# Side-chain changes in a minibinder against RNA polymerase subunit sigma-24

The target is RNA polymerase subunit sigma-24 from *Emticicia*.

Target sequence: MTDEAAMQLVAGGDLDKAAILYERYKRPLFNFYLRFGVARDSSQDLTQQVFYRIIHYRQSYKDGYEFKTWIYRIARNIYHDYLKEQSHNFKDLNENFDLAEEENYDDEQYLLIQKALKKIPQEYQDVLRLSRYEDLKYEEIANVLNISVSLVKVRVHRGLKQLKEEFLKLN

Starting binder: GETPEEKKARLKKKYDNLMALYKFFLEHLEKAIRTLEEGGGNPEEMKEHIKLLAEEVADVKSHIDAVLAQ

Folding the sequences together gives this model.
Amino acid sequence: MTDEAAMQLVAGGDLDKAAILYERYKRPLFNFYLRFGVARDSSQDLTQQVFYRIIHYRQSYKDGYEFKTWIYRIARNIYHDYLKEQSHNFKDLNENFDLAEEENYDDEQYLLIQKALKKIPQEYQDVLRLSRYEDLKYEEIANVLNISVSLVKVRVHRGLKQLKEEFLKLN
Amino acid sequence: GETPEEKKARLKKKYDNLMALYKFFLEHLEKAIRTLEEGGGNPEEMKEHIKLLAEEVADVKSHIDAVLAQ
Repeated sequence: MTDEAAMQLVAGGDLDKAAILYERYKRPLFNFYLRFGVARDSSQDLTQQVFYRIIHYRQSYKDGYEFKTWIYRIARNIYHDYLKEQSHNFKDLNENFDLAEEENYDDEQYLLIQKALKKIPQEYQDVLRLSRYEDLKYEEIANVLNISVSLVKVRVHRGLKQLKEEFLKLN
Repeated sequence: GETPEEKKARLKKKYDNLMALYKFFLEHLEKAIRTLEEGGGNPEEMKEHIKLLAEEVADVKSHIDAVLAQ
């Protein structure tokens, strides 16, 4: 059963089919949030919030629309809401949710890239993370972000330039 | 100042960090190349994009070469 077929059954009221989508996407979404710099416990909570949103907004899912694009759009919106709450809640603290503390040596090197990523504009961060980690085509990234493919290409290039500049300051 | 052992450790760390950045940039270049090979979008725009990304990859490589020359 395709993701789209399962989601149409969910939209029609067969909510048990959401379990199929949950089993397929729980790990990819958890990793999405980890790669965006969210701590493990929060990443699990945000993943659950994606599935609450899918069920709550199930009638907004349009026939023929790619489910992968739709679920990552929801996931990205939840992430940005989370960032606003974290900024509000941690005004007096350095907001380092360090994913690499719990991982191997490669996570230490990844931490420096993450530090540099946090210093560039959010629109570049979003494009670089979606492009690198989620194995999304440029057209899919454009759909997730609601921008043109041409703007995705511009943001990838400008984002990499700014990331390099910030990275070199840190290294 | 800095001892020979401290210099070696410092350069090793710089090299390792730059190699990670190089791999990160290469993955973006590889995605752009795959997109061109799959025939998505305007080929001329994609070729120009690939050229720009390759220039950024080459620049990171030049920083690695500079560390290795020390």

All structures and binding effects described here are computational predictions rather than laboratory measurements.

## A20→G + A58→E

The binder with A20→G + A58→E is predicted to match the template, the best design so far, which here is the starting sequence. Binder A20 rests against target Q109, whereas glycine only grazes Q109 and I113. (Throughout, residues numbered above 100 are the target's, and the others the binder's.) Position 58 makes no lasting contact either way. Salt bridges from K31 and R34 to D135 also disappear, apparently at little cost.

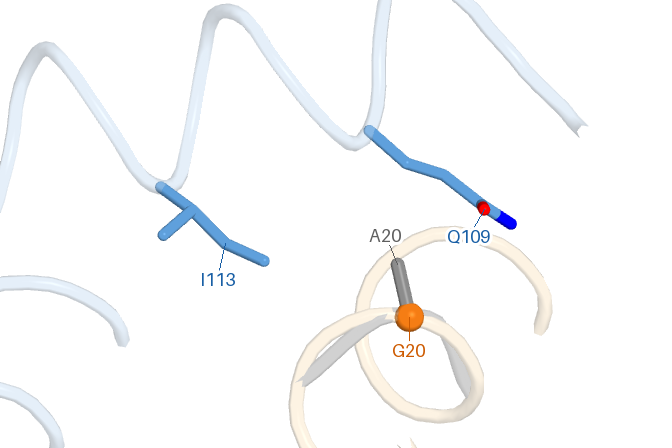
A20→G near Q109 and I113, with the old side chain gray, the new one orange and target residues blue. Here and below, any dashes link polar atoms that lie close in one sampled model; the discussion ignores those that don't recur across predictions.

## L52→Q + E56→R

The L52→Q + E56→R variant, modelled with the target, is seemingly no different as a binder. Glutamine keeps leucine's contact with H157. Arginine gives up the glutamate's salt bridge to K164 but hydrogen-bonds to H157 and still lies against K161, which may offset the charge reversal.

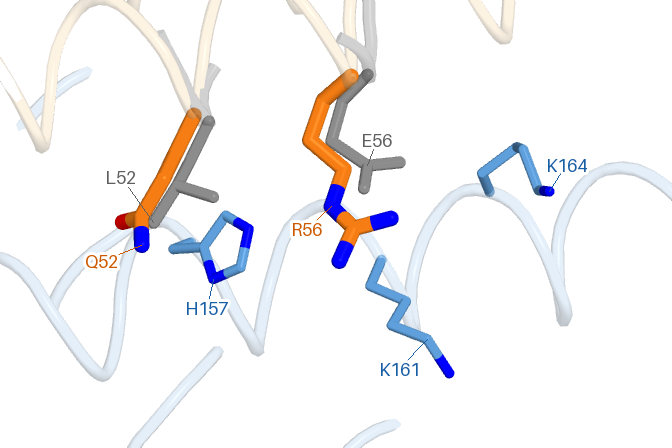
L52→Q + E56→R with target H157, K161 and K164.

## L18→F + F25→V

The prediction flags L18→F + F25→V as probably neutral for affinity. Phenylalanine at 18 settles against F167 and L168, which leucine only brushes, while valine at 25 keeps L160 but loses K164. The two effects may cancel, or both may be small.

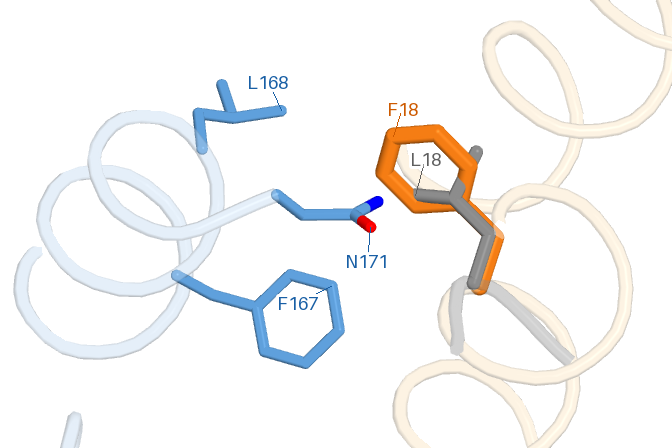
L18→F with target F167, L168 and N171.

## D16→S + F24→V

One would expect the D16→S + F24→V variant to bind about as tightly as the template. Position 16 stays at the fringe of Q109. F24 spans I113, R132, L160 and L163, of which valine retains only R132. The contacts do not explain why this loss is tolerated.

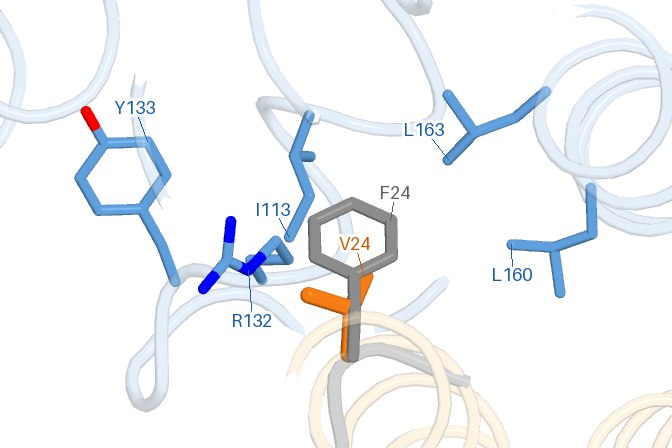
F24→V with target I113, R132, Y133, L160 and L163.

## L21→D + E27→Y

The binder with L21→D + E27→Y is predicted to underperform the template by a wide margin, and the complex cannot be modelled with confidence. In the template, L21 sits against L163 and F167, and E27 forms a salt bridge with R132. That bridge also lapses, harmlessly, in the L52→Q + E56→R variant, so the likelier cause is a carboxylate placed against a nonpolar patch.

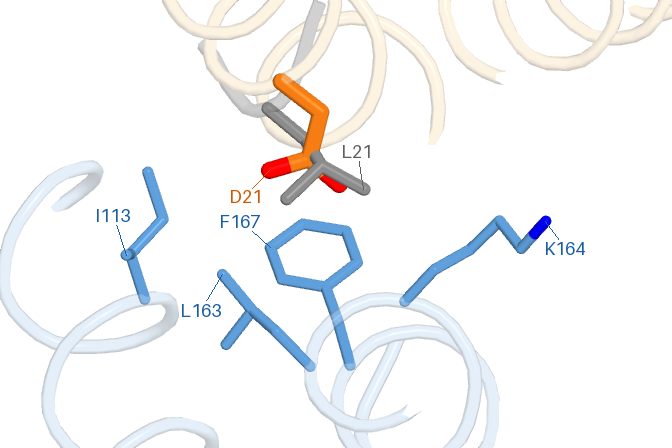
L21→D, laid onto the earlier design's pose, with target I113, L163, K164 and F167.

## L21→F + D59→L

Modelled in the complex, the L21→F + D59→L variant appears to bind about as well as the template. Phenylalanine keeps L163 and F167 and adds I113 and K164, suggesting that the patch accepts a larger hydrophobic group. Leucine at 59 still touches K164 but cannot form aspartate's salt bridge.

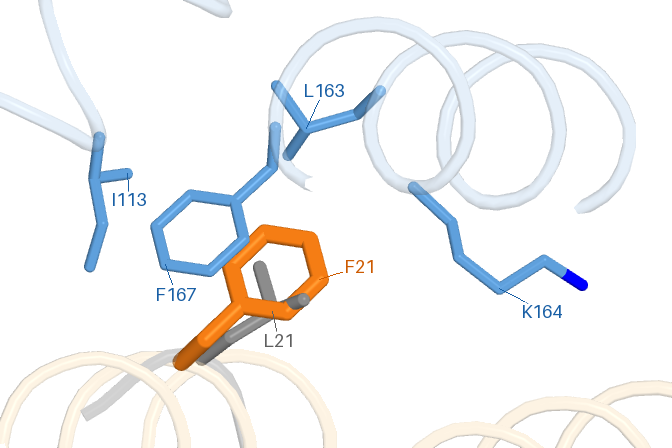
L21→F with target I113, L163, K164 and F167.

## F25→A + H49→R

F25→A + H49→R registers as making little difference to computed affinity. Alanine keeps L160 and loses K164, again suggesting that the ring at 25 is dispensable in this template. H49 hydrogen-bonds to Y138 and lies against K153 and V156; arginine abandons Y138 and V156 and runs along K153 and V154.

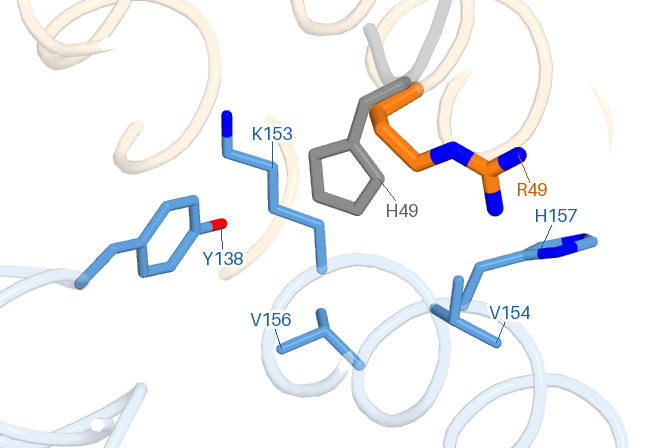
H49→R with target Y138, K153, V154, V156 and H157.

## K23→A + H28→F

One would expect the K23→A + H28→F variant to bind more tightly than the template. H28 lies among L128, R132 and L160 and hydrogen-bonds to S131. Phenylalanine forfeits that bond but contacts all four residues plus V156, while K31 gains a hydrogen bond to S131. A nonpolar ring plausibly suits this largely hydrophobic pocket better. Position 23 has no persistent target contact, so F28 is the likelier contributor, although alanine could favor the helix. Both changes enter the template.

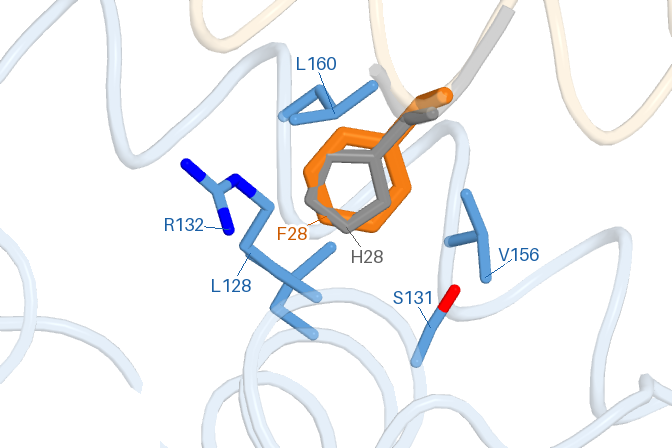
H28→F with target L128, S131, R132, V156 and L160.

## L21→Q + H49→R

The binder with L21→Q + H49→R is predicted to fall far short of the new template, and yields no reliable model of the complex. The changes replace L21, against L163, K164 and F167, and H49, bonded to Y138. Since R49 is tolerated in the earlier background, suspicion falls on the polar amide at 21.

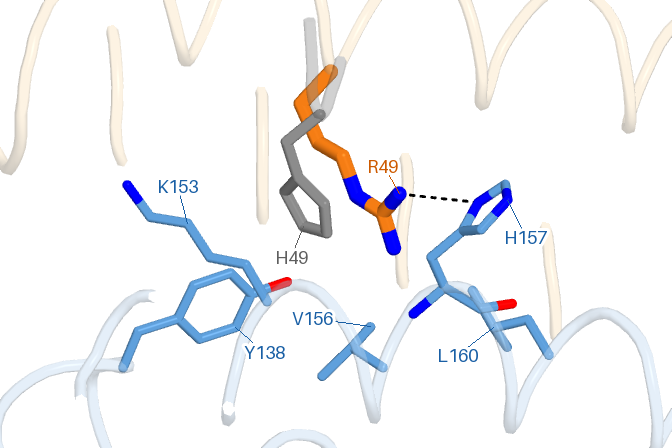
H49→R with target Y138, K153, V156, H157 and L160.

## N17→L + L18→I

The N17→L + L18→I variant, modelled with the target, is seemingly a stronger binder. N17 hydrogen-bonds to Q109 and N171 and touches L112 and F167. Leucine surrenders the bonds but contacts all four residues and E108, probably covering the nonpolar L112 and F167 more favorably. Position 18 remains marginal, which points to L17 without isolating it. Both changes are carried into the template.

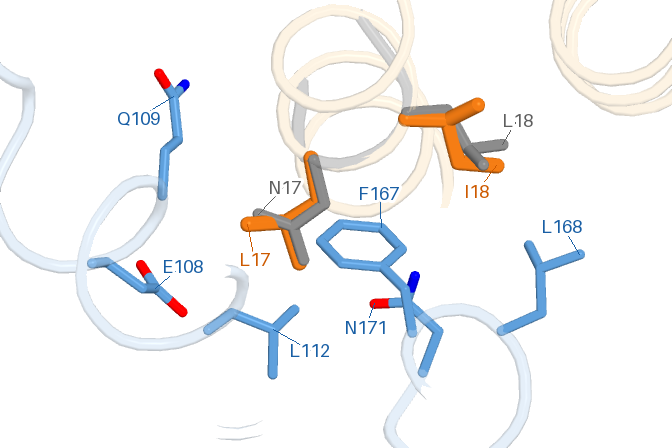
N17→L + L18→I with target E108, Q109, L112, F167, L168 and N171.

## F24→Y + H63→M

The prediction flags F24→Y + H63→M for a large loss of affinity. Tyrosine keeps I113, R132 and L163 but loses Y133 and L160, and neighboring L21 loses L163. Methionine at 63 keeps L168 and adds K164. As valine is tolerated at 24 in the starting design, a poorly accommodated hydroxyl is a better guess than lost contact alone, though M63 may contribute.

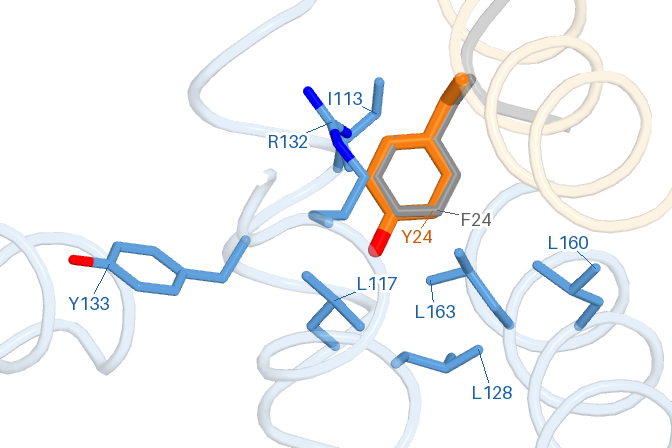
F24→Y with target I113, L117, L128, R132, Y133, L160 and L163.

## F25→M + M46→F

One would expect the F25→M + M46→F variant to bind far more weakly than the template. Methionine at 25 preserves the contacts with L160 and K164. Phenylalanine at 46 adds V156 and H157 to Y138 and K153, while F24 loses L160 and K31 loses a hydrogen bond to S131. Given the earlier tolerance at 25, the rigid ring at 46 may be disturbing the fit despite its added contacts.

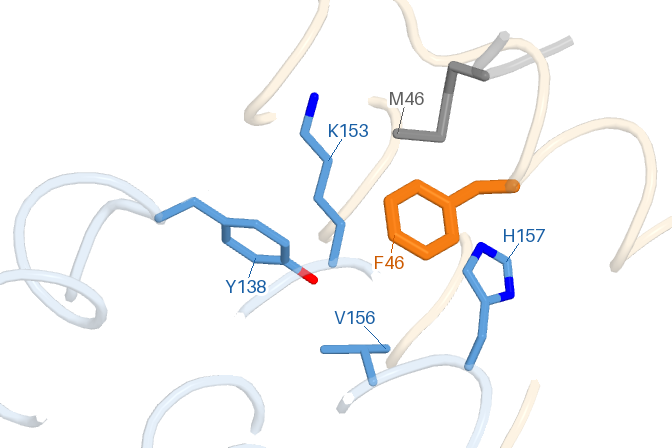
M46→F, with the old binder laid onto the new pose, beside target Y138, K153, V156 and H157.

## F25→I + H49→Q

The binder with F25→I + H49→Q is predicted to underperform the template severely. Isoleucine keeps only L160, as valine and alanine do. Glutamine hydrogen-bonds to H157 but relinquishes Y138, K153 and V156; nearby, E45 loses S150 and M46 loses K153. This wider loosening may be the cause, since the tolerated R49 also leaves Y138 but holds K153.

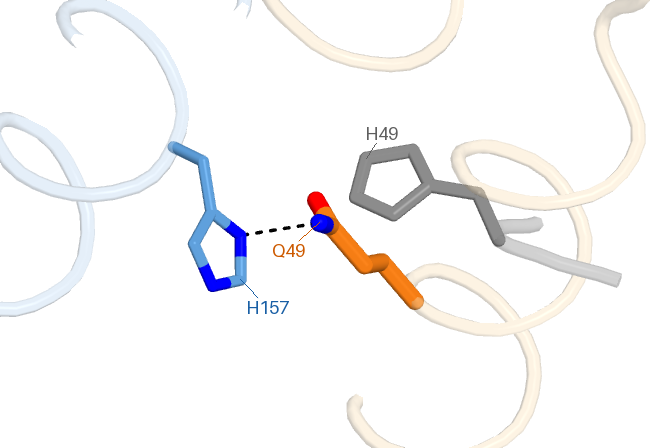
H49→Q, with the old binder laid onto the new pose, beside target H157.

## L21→V + E56→W

In the modelled complex, the L21→V + E56→W variant appears a much weaker binder. The shorter valine reaches F167 but not L163 or K164. Tryptophan lies against H157, L160 and K161 but lacks glutamate's hydrogen bond to H157 and salt bridge to K164. Either change could be responsible.

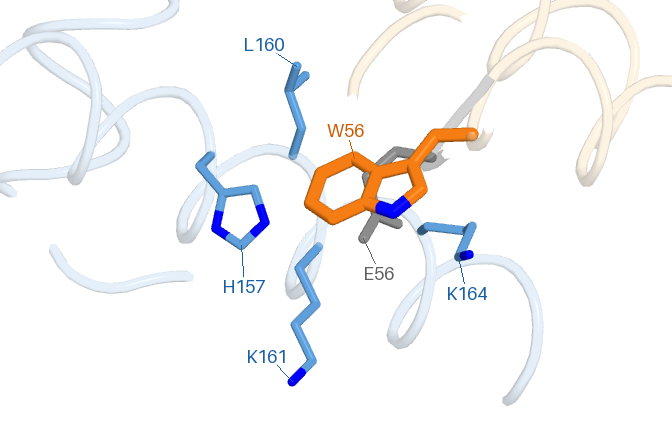
E56→W with target H157, L160, K161 and K164.

## F28→M + H49→S

F28→M + H49→S is flagged for a steep drop in predicted affinity. Methionine touches the same pocket residues as phenylalanine, although a flexible chain may fill the space less well. The small serine keeps K153 but loses Y138 and V156, which is the more visible deficit.

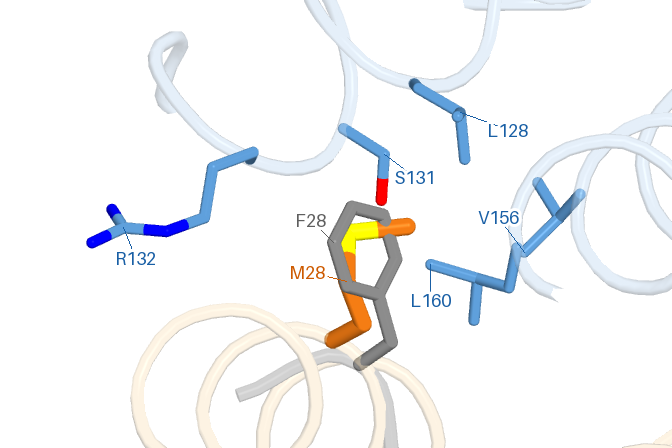
F28→M with target L128, S131, R132, V156 and L160.

## L17→H + L21→Y

One would expect the L17→H + L21→Y variant to bind more weakly than the template. Histidine retains only L112 from leucine's broad footprint. Tyrosine keeps L163 and F167, loses K164, and extends to L112, I113 and A116. The poorer coverage at 17 and a hydroxyl in nonpolar surroundings are both plausible causes.

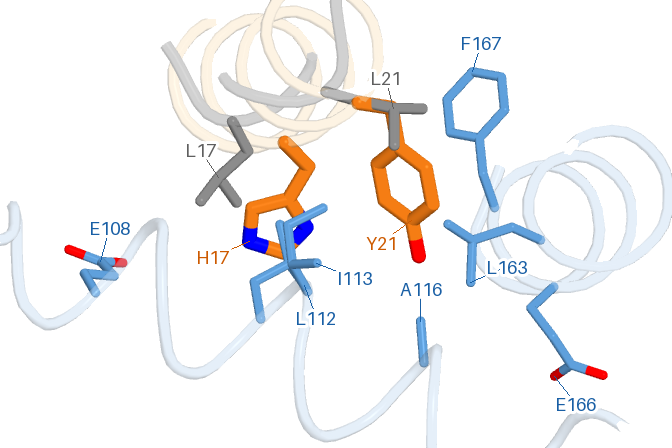
L17→H + L21→Y with target E108, L112, I113, A116, L163, E166 and F167.

## F28→S + E56→W

The binder with F28→S + E56→W is predicted to trail far behind the template. Serine only skims S131, Y138, V156 and L160, presumably leaving the pocket underfilled. Tryptophan touches H157 and L160 and again forfeits glutamate's polar bonds, so the loss cannot be assigned to position 28 alone.

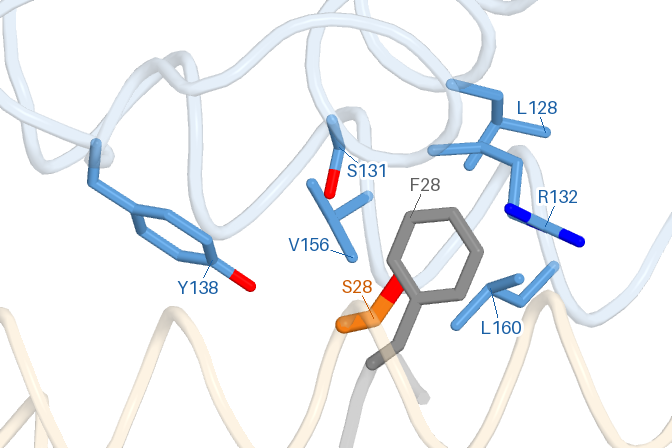
F28→S with target L128, S131, R132, Y138, V156 and L160.

## F28→H + H49→F

The F28→H + H49→F variant, modelled with the target, is seemingly a far weaker binder. Restoring histidine at 28 loses V156, and K31 loses its hydrogen bonds to S131. Phenylalanine at 49 keeps histidine's neighbors but cannot hydrogen-bond to Y138. The result fits a preference for a nonpolar ring at 28, with a possible further cost at 49.

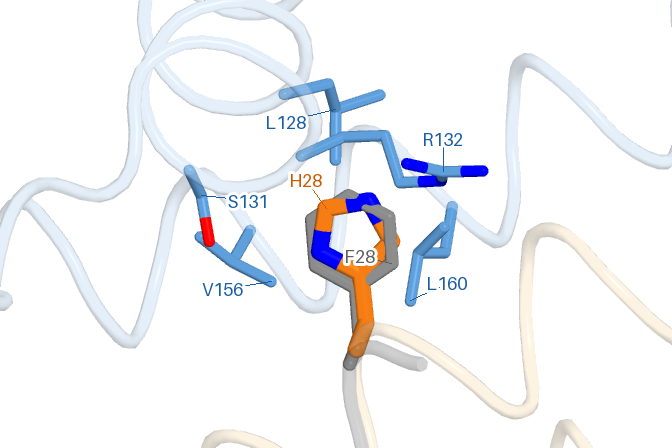
F28→H with target L128, S131, R132, V156 and L160.

## The resulting design and the target's preferences

The best design carries N17→L + L18→I + K23→A + H28→F. It is predicted to bind far better than the starting sequence, and its interface is modelled with confidence.

Final binder: GETPEEKKARLKKKYDLIMALYAFFLEFLEKAIRTLEEGGGNPEEMKEHIKLLAEEVADVKSHIDAVLAQ

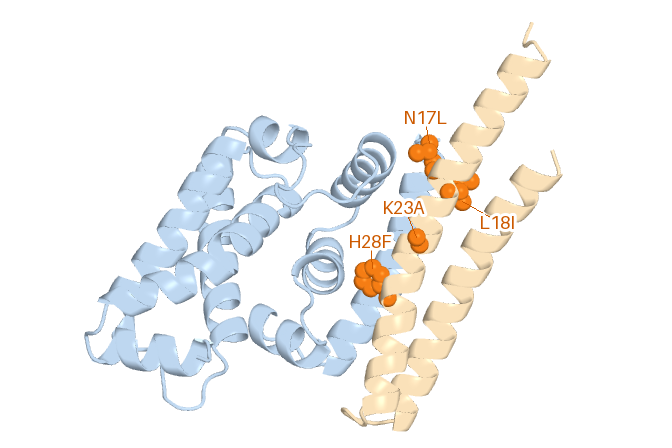
The whole final complex, with the target pale blue, the binder pale orange and side chains that differ from the start shown as orange spheres.

Because every variant pairs two changes, preferences at single positions remain inferences. The predictions favor a hydrophobic face on the binder's first helix: leucine at 17 against target L112 and F167, leucine or phenylalanine at 21 against L163 and F167, and phenylalanine at 28 in the pocket formed by L128, S131, R132, V156 and L160. F24 adjoins these sites, although both it and F25 can be made smaller in the starting design.

On the second helix, the predictions favor keeping flexible M46 and hydrogen-bonding H49 beside Y138 and K153, and a long polar residue at 56 beside H157. Arginine is tolerated at 49 and 56 in the starting background, and individual salt bridges to R132, D135 and K164 appear expendable there.

The changes to avoid, on this evidence, are polar or charged side chains at 21 and replacement of L17 or F28 by polar residues. Valine at 21, tyrosine at 24, methionine at 28 or 63, phenylalanine at 46, tryptophan at 56, and glutamine, serine or phenylalanine at 49 also occur only in variants predicted to bind much more weakly. The models appear to reward hydrophobic side chains that fit the target's nonpolar patches, while added bulk or extra contacts alone bring no assured gain.